An exposed leucine sat in the middle of this site on the ribosomal subunit interface protein from Candidatus Curtissbacteria, on a strand edge beside a helix rich in basic residues. The binder was a nanobody. All structures and binding effects below were computational estimates, with no experimental test.

Target: MKVSITAIHLKEFPKAKEYAQSKIESLAKYHPHLEAVNVRLIGKKSHRGQEQDYYCELIIHIPKHRIEILDSERAINKAIDKAIERAKKTLVRYKEKGISKKHKAAIRAKTVRRI

Starting nanobody: QVQLQESGGGLVQAGGSLRLSCAAAGRTDGIHFRGWFRQAPGKEREFVGTMNLLRGTTYYADSVKGRFIISRDNAKNTVYLQMNSLKPEDTAVYYCAAGGVQFDDDDEYDYWGQGTQVTVSS

Structure prediction before any mutation:
């Protein structure tokens, strides 16, 4: 699994990069052929407020497919956590959907033969 | 909770154009993708295209690349699907979807509109 982590307008990038790296490595157990994860960590200020939003973008490469995830929070590590949790859910559902499609195809073929 | 409402569907001749709209109302925090799916009679719902609302970048299914264009109006919280060079095989109910993930093999979006019919006659 190849990992790339970059940042835009993020002052605490060294710590955030280290946190993201550890969290990204946990994704490997959710797909046997996870090829790459590209991470973009983004800080963005609101013009109306004094608050700052943080974004975590994940681009996940699996055979034949690309998954893009984007989550935001008031803290960068929370945005990372939220994006990683969404990635886990997406990979699990993709795996389960593949199993369900095989079951449906088998049932339909059996039904057609009965006619 | 987000409410999505599609509009702009109708009947059009092959080679023609239509623009669909997807307006969002309600809470949109944490929703960074707006996408389009379609479902023809007797077929599974299929991915058409999506927009990353932070960066404004787009991603399309191969079957519509070069013909369909996703754009937006942030002031109206609205995303558009400009459909050009329409073919009879583009006939479907078109759905707007919103969520925090884009995945071309899966319709894992959190929120869905009711759909708008597009019919392309030959």
């Amino acid at each position: 699994m190849k990992v790339s982590i970059t940042a835009i307008h993020l002052k605490e990038f060294p710590k955030a990069k280290e946190y993201a790296q550890s969290k990204i490595e946990s994704l490997a157990k959710y797909h046997p052929h996870l090829e790459a994860v590209n991470v973009r960590l983004i800080g963005k200020k609101s013009h109306r407020g004094q608050e700052q939003d943080y974004y975590c973008e994940l681009i996940i490469h699996i055979p034949k497919h690309r998954i893009e995830i984007l989550d935001s929070e008031r803290a960068i590590n929370k945005a990372i956590d939220k994006a990683i949790e969404r990635a886990k859910k997406t990979l699990v559902r993709y795996k389960e959907k593949g199993i369900s499609k095989k079951h449906k195809a088998a049932i339909r073929a059996k039904t057609v033969r009965r006619i | 909770q987000v409410q999505l409402q599609e509009s702009g569907g109708g009947l059009v001749q092959a080679g023609g154009s239509l623009r669909l709209s997807c307006a969002a109302a309600g809470r949109t925090d944490g929703i960074h993708f707006r996408g389009w799916f379609r479902q023809a009679p007797g077929k599974e719902r299929e991915f058409v295209g999506t927009m990353n609302l932070l960066r404004g970048t787009t991603y399309y299914a191969d079957s519509v690349k070069g013909r369909f264009i996703i754009s937006r109006d942030n002031a109206k919280n609205t995303v558009y699907l400009q459909m050009n060079s329409l073919k009879p095989e583009d006939t479907a109910v078109y759905y707007c979807a919103a969520g925090g993930v884009q995945f071309d093999d899966d319709d894992e979006y959190d929120y869905w509109g009711q759909g708008t019919q597009v019919t392309v006659s030959s």

Numbering ran sequentially along each chain, without an antibody scheme. At the start, nanobody H32, F33 and L54 surrounded that leucine, target L70, while CDR3 paired with its strand and reached across to the helix. Each candidate carried nanobody mutations and was compared with the working design, the best one up to that point.

## Candidate 1: F33L

F33L, in CDR1, sharply reduced predicted binding. The phenylalanine had rested against target E68 and L70, and with leucine no reliable complex emerged. A smaller, branched side chain probably could not replace the ring's broad face.

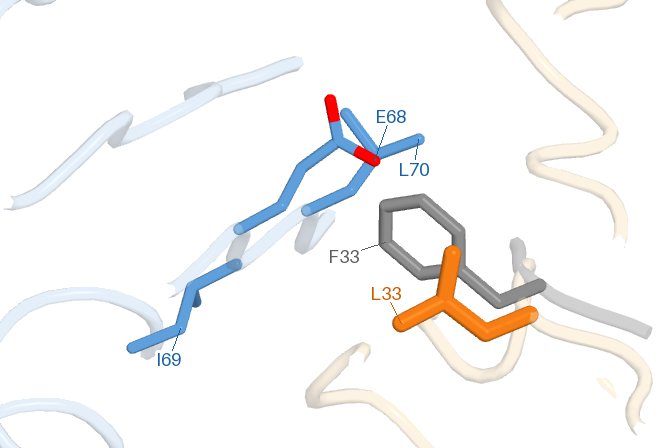
F33L near target E68, I69 and L70, with the old side chain gray, the new one orange and target residues blue. Dashes in these pictures mark polar contacts in a single prediction; only those that persist from model to model count as bonds in the text.

## Candidate 2: Q102P

With Q102P in CDR3, the modelled interaction got much weaker. Q102 had hydrogen-bonded backbone to backbone with target E68, whereas the variant found no convincing placement. Proline lacks an amide hydrogen and constrains the chain, which likely disrupted strand pairing.

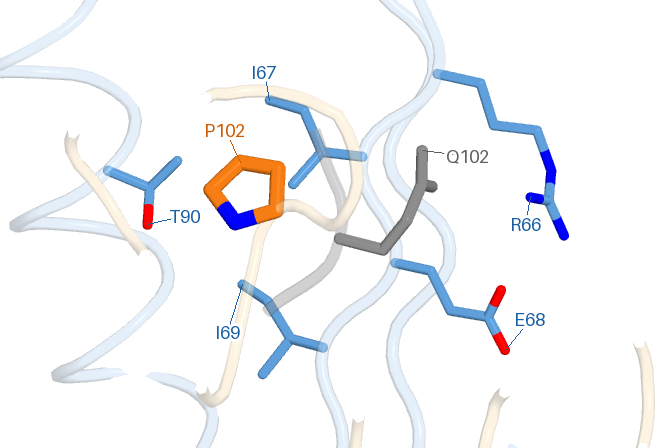
Q102P laid onto the earlier design's pose, beside target R66, I67, E68 and I69.

## Candidate 3: F103L and D106V

Together, the CDR3 mutations F103L and D106V were predicted to be neutral. F103 had touched target H65, I67, T90 and Y94; leucine kept only I67 and Y94. Position 106 made no lasting contact either way, while nanobody D107 gained a backbone hydrogen bond to target R93. The ring seemed dispensable.

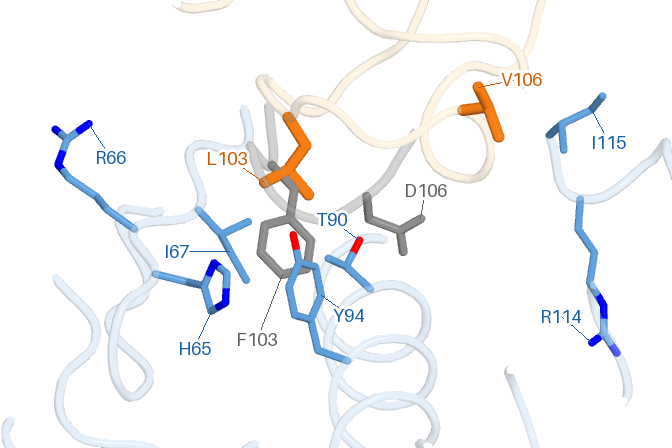
F103L and D106V, with target H65, I67, T90 and Y94.

## Candidate 4: F103S

F103S improved predicted binding and became the working design. Serine gave up the phenylalanine's contacts with target H65 and T90 but still touched I67 and Y94. It also hydrogen-bonded to Y94, as did its nanobody neighbor D104. A small polar residue apparently suited the tyrosine's surroundings better than a greasy one.

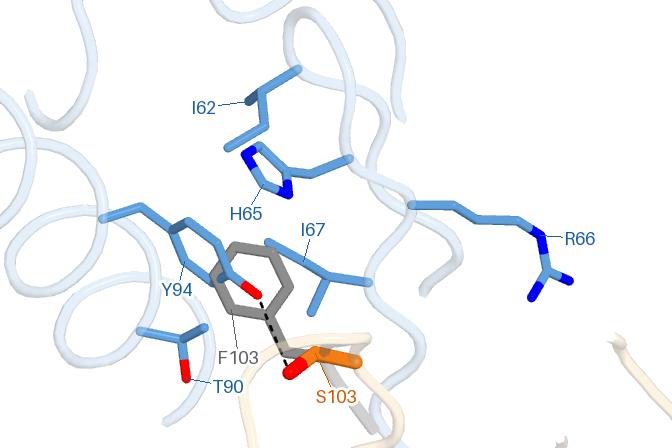
F103S among target H65, I67, T90 and Y94.

## Candidate 5: Y59E and V101H

The pairing of Y59E in CDR2 with V101H in CDR3 was predicted to bind far worse. Glutamate hardly reached target R66, where the tyrosine had packed. Histidine kept the valine's contact with target I69 but exchanged R86 for I67 and T90. Nanobody D104 and D105 also lost contact with target Y94. The histidine may have crowded the loop, though neither mutation was tried alone.

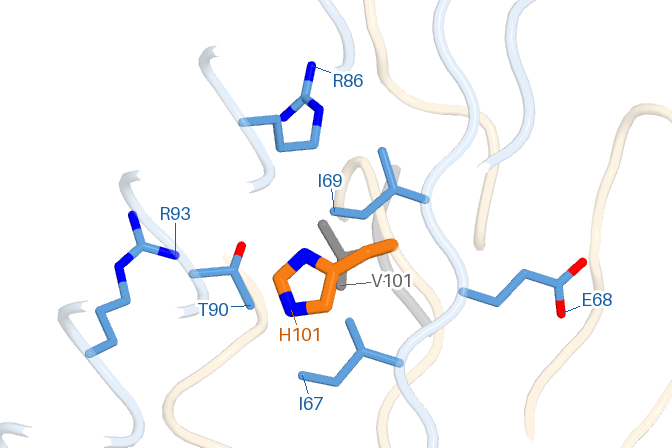
V101H with target I67, I69, R86 and T90.

## Candidate 6: F33G and N52R

Combining F33G with the CDR2 mutation N52R was predicted to be strongly deleterious. F33 had covered target E68, I69 and L70, and N52 had hydrogen-bonded to target E57 and E68; the variant had no dependable binding mode. Given F33L, losing the ring could have been enough, leaving the arginine's effect unknown.

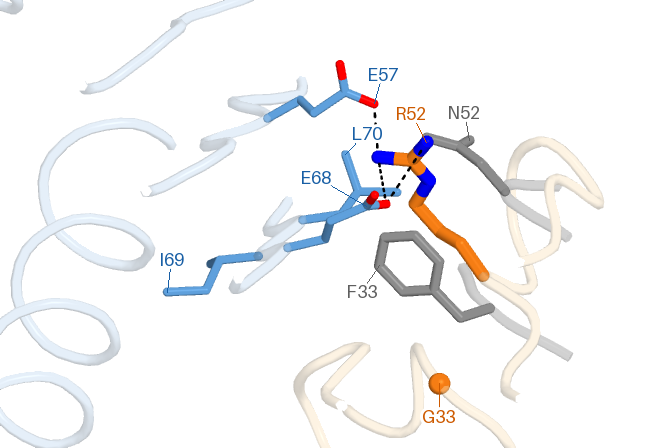
F33G and N52R by target E57, E68, I69 and L70.

## Candidate 7: G100K

Predicted binding was unchanged by G100K in CDR3. The glycine's backbone hydrogen bond to target L70 gave way to lysine packing against the like-charged target R86. Gains elsewhere, including a salt bridge from nanobody E108 to target K97, may have offset the cost. The working design kept glycine.

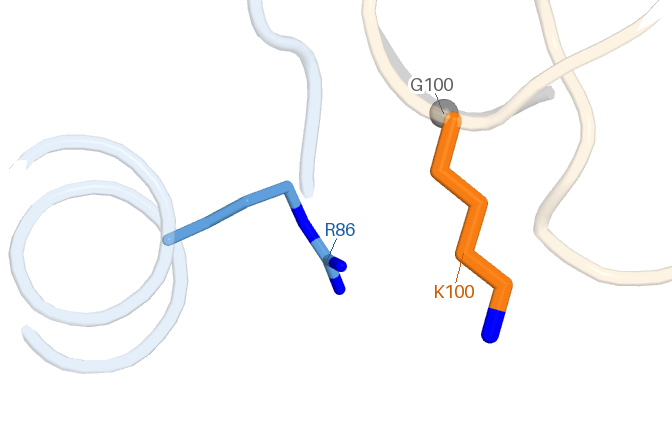
G100K next to target R86.

## Candidate 8: H32V

H32V, in CDR1, made the modelled interaction far weaker. Histidine had lain against target Y55 and L70, and with valine the complex could not be placed with confidence. Valine probably lacked the reach and flat shape this spot needed.

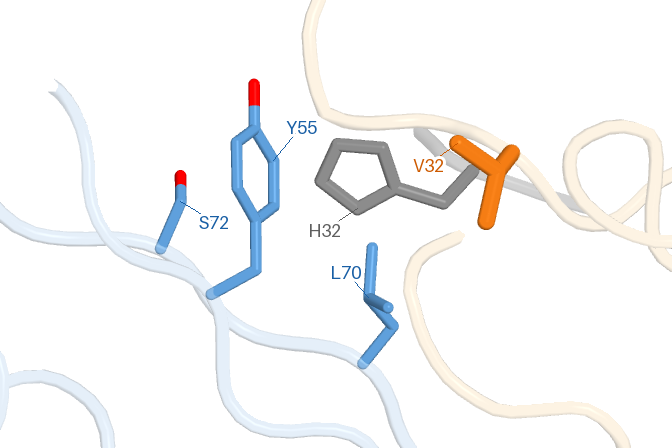
H32V beside target Y55, L70 and S72.

## Candidate 9: L54I

The CDR2 mutation L54I greatly reduced predicted binding. Both isomers packed against target Y55 and L70, so the contacts did not explain the drop. Branching nearer the backbone may have fitted the loop poorly.

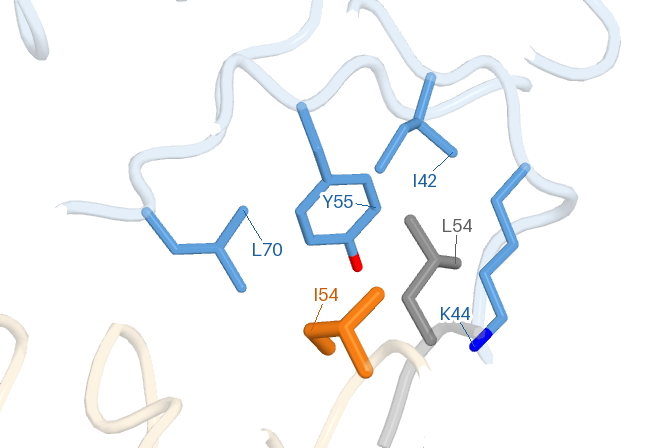
L54I near target I42, K44, Y55 and L70.

## Candidate 10: D105S

D105S, in CDR3, was predicted to be beneficial and joined F103S in the working design. Aspartate had packed against target Y94 and K97, forming a salt bridge with the lysine. Serine stayed against Y94 and hydrogen-bonded to K97 instead. An exposed salt bridge can be worth little, and removing a charge may have eased repulsion within this very acidic loop.

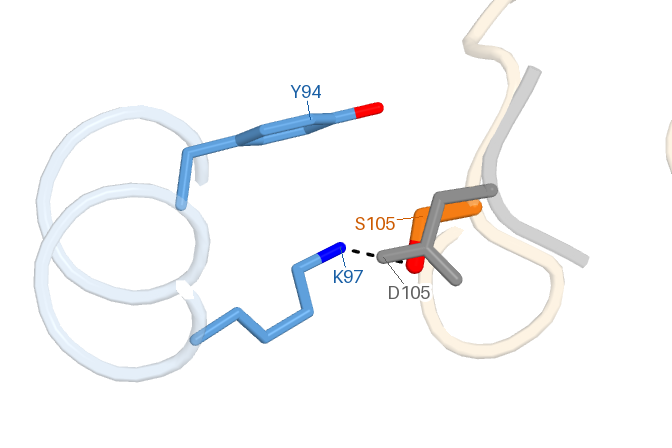
D105S with target Y94 and K97.

## Candidate 11: I31V and G100K

When I31V in CDR1 accompanied G100K, the modelled interaction got weaker. Neither residue at 31 held onto the target. Lysine again traded the backbone bond to target L70 for a place beside R86, and nanobody E108 lost its hydrogen bond to target T90. G100K had been neutral earlier, so either I31V or the changed background could have mattered.

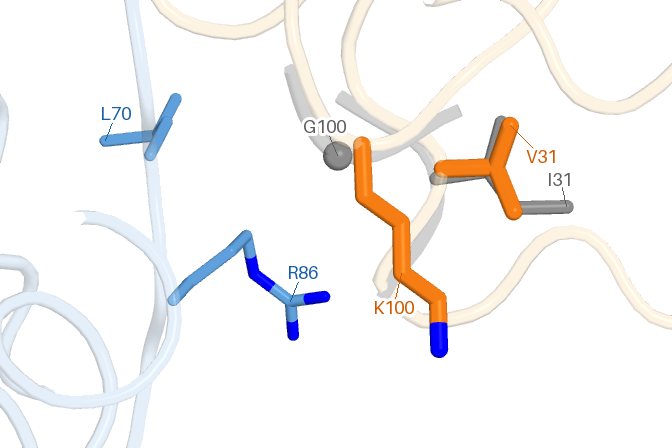
I31V and G100K, with target L70 and R86.

## Candidate 12: G30R and Y109P

A candidate with G30R in CDR1 and Y109P in CDR3 was predicted to bind better, and both were carried forward. Where glycine had made no stable contact, arginine formed a salt bridge with target D53, hydrogen-bonded to S72 and packed against S72 and E73. Position 109 stayed off the target. The nanobody shifted, bringing its H32 onto target D71 and S72. Arginine looked well matched to this acidic patch, but the pair alone could not establish credit.

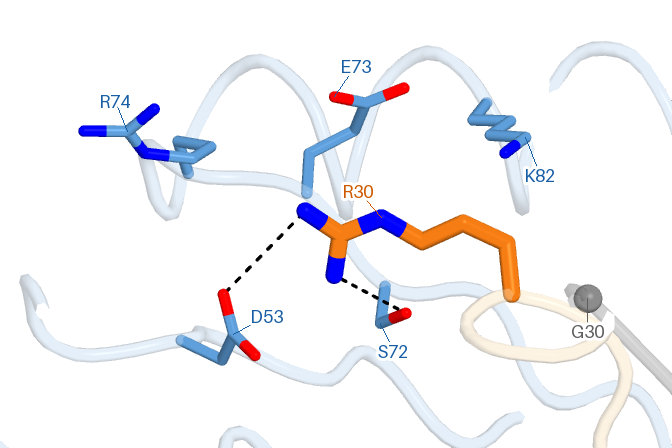
G30R with target D53, S72 and E73.

## Candidate 13: H32V

H32V, repeated on this working design, was predicted to bind much worse. Valine kept target Y55 and L70 but lost the histidine's contacts with D71 and S72, including the hydrogen bond. The pose moved, and nanobody R30 also lost its hydrogen bond to S72. Histidine seemed to supply both a packing ring and a polar tip.

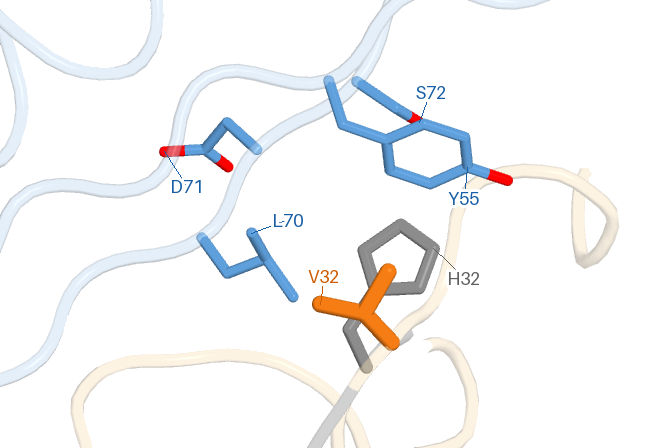
H32V among target Y55, L70, D71 and S72.

## Candidate 14: Q102F

Q102F left predicted binding about the same and was not kept. Phenylalanine preserved the glutamine's backbone bond to target E68, while contacts elsewhere came and went. Set against Q102P, this suggested that the backbone mattered more here than the side chain.

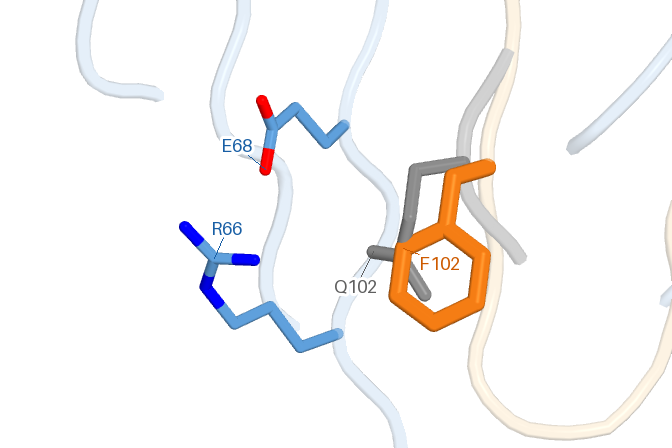
Q102F near target R66 and E68.

## Candidate 15: D107E

The CDR3 mutation D107E was predicted to be neutral, and aspartate stayed. Glutamate retained the backbone hydrogen bond to target R93 but lost the salt bridge to K97, which apparently contributed little.

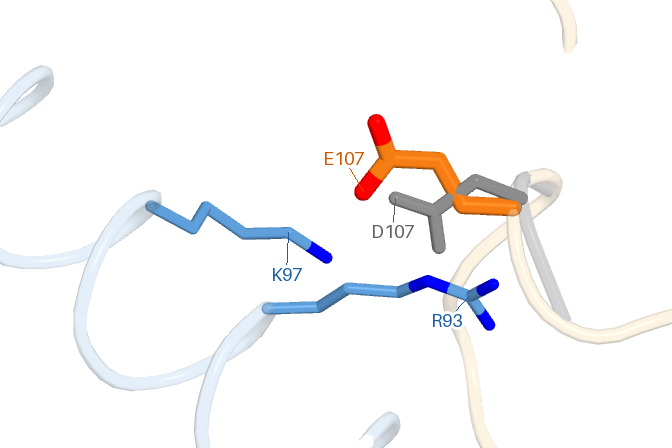
D107E beside target R93 and K97.

## Candidate 16: D104S

With D104S in CDR3, predicted binding was essentially unchanged. Aspartate had hydrogen-bonded to target Y94; serine turned to H65, and nanobody D106 picked up a salt bridge to target K97. The loop seemed able to swap polar partners cheaply. D104 was retained.

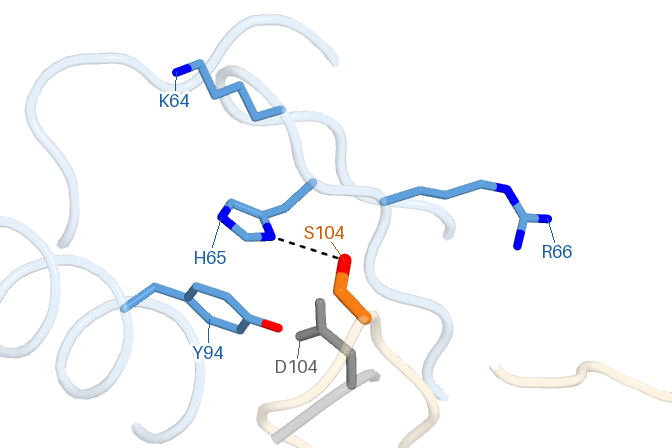
D104S with target H65, R66 and Y94.

## Candidate 17: R30G

Reverting position 30 with R30G reduced predicted binding. The arginine's contacts with target D53, S72 and E73 vanished, the pose shifted, and nanobody H32 no longer packed against S72. Because P109 remained, this isolated a contribution from the arginine, which stayed in the working design.

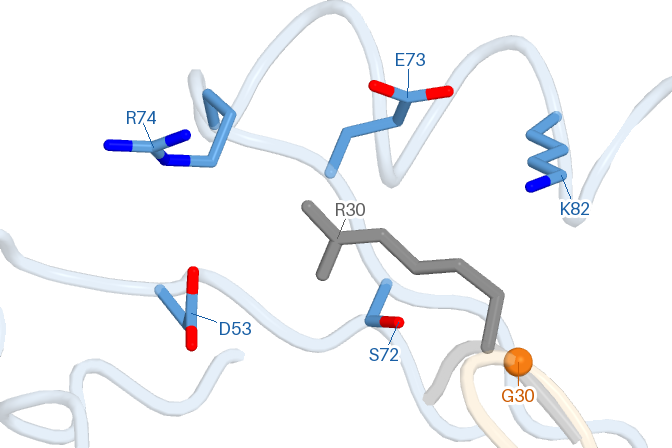
R30G by target D53, S72 and E73.

## Candidate 18: N52H

N52H, in CDR2, was predicted to be deleterious. Histidine kept the asparagine's hydrogen bond to target E68 and added packing against it, so the contacts offered no clear explanation. The ring may have been too bulky.

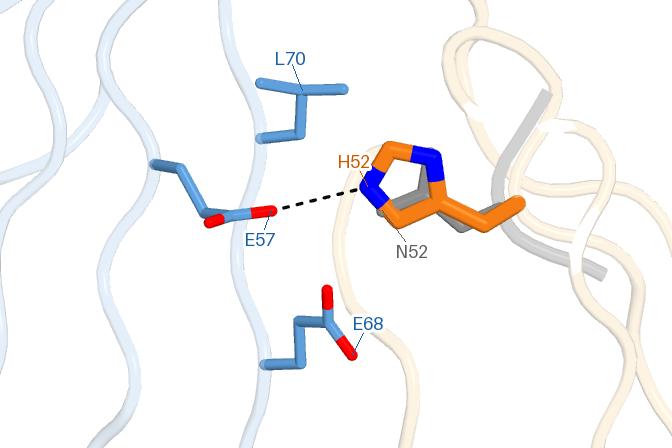
N52H near target E57, E68 and L70.

## What the predictions favored

The best design carried G30R, F103S, D105S and Y109P. It had a confidently modelled interface and was predicted to bind far better than the start.

Final nanobody: QVQLQESGGGLVQAGGSLRLSCAAAGRTDRIHFRGWFRQAPGKEREFVGTMNLLRGTTYYADSVKGRFIISRDNAKNTVYLQMNSLKPEDTAVYYCAAGGVQSDSDDEPDYWGQGTQVTVSS

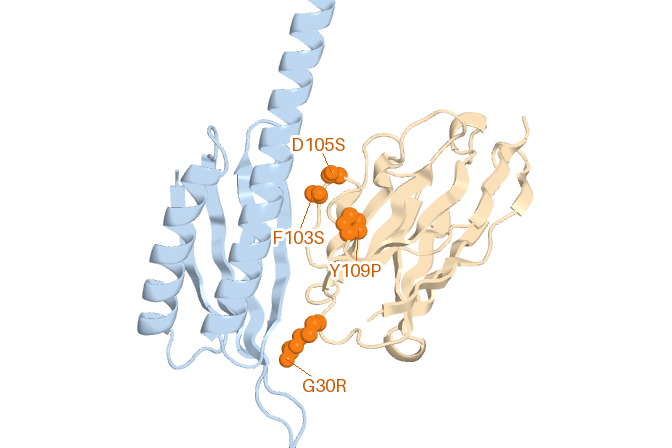
The final complex, with the target pale blue, the nanobody pale orange and side chains differing from the start as orange spheres.

The predictions favored a closely fitted cover over target Y55 and L70: histidine at nanobody position 32, phenylalanine at 33 and leucine at 54. Beside it, they preferred arginine at 30, facing target D53, S72 and E73, and the compact asparagine at 52, facing target E68.

In CDR3, the favored arrangement paired the backbones of G100 and Q102 with target L70 and E68, with V101 against target I69. Along the helix, small hydroxyl side chains did best at nanobody 103 and 105, by target Y94 and K97, while 104 and 107 tolerated the substitutions tried. Salt bridges from nanobody R55, E108 and D110 to target E57, R93 and R86, respectively, persisted but were never probed directly.

The changes to avoid, by these predictions, were smaller aliphatic residues in place of the rings at nanobody 32 and 33, isoleucine at 54, histidine at 52 and proline at 102.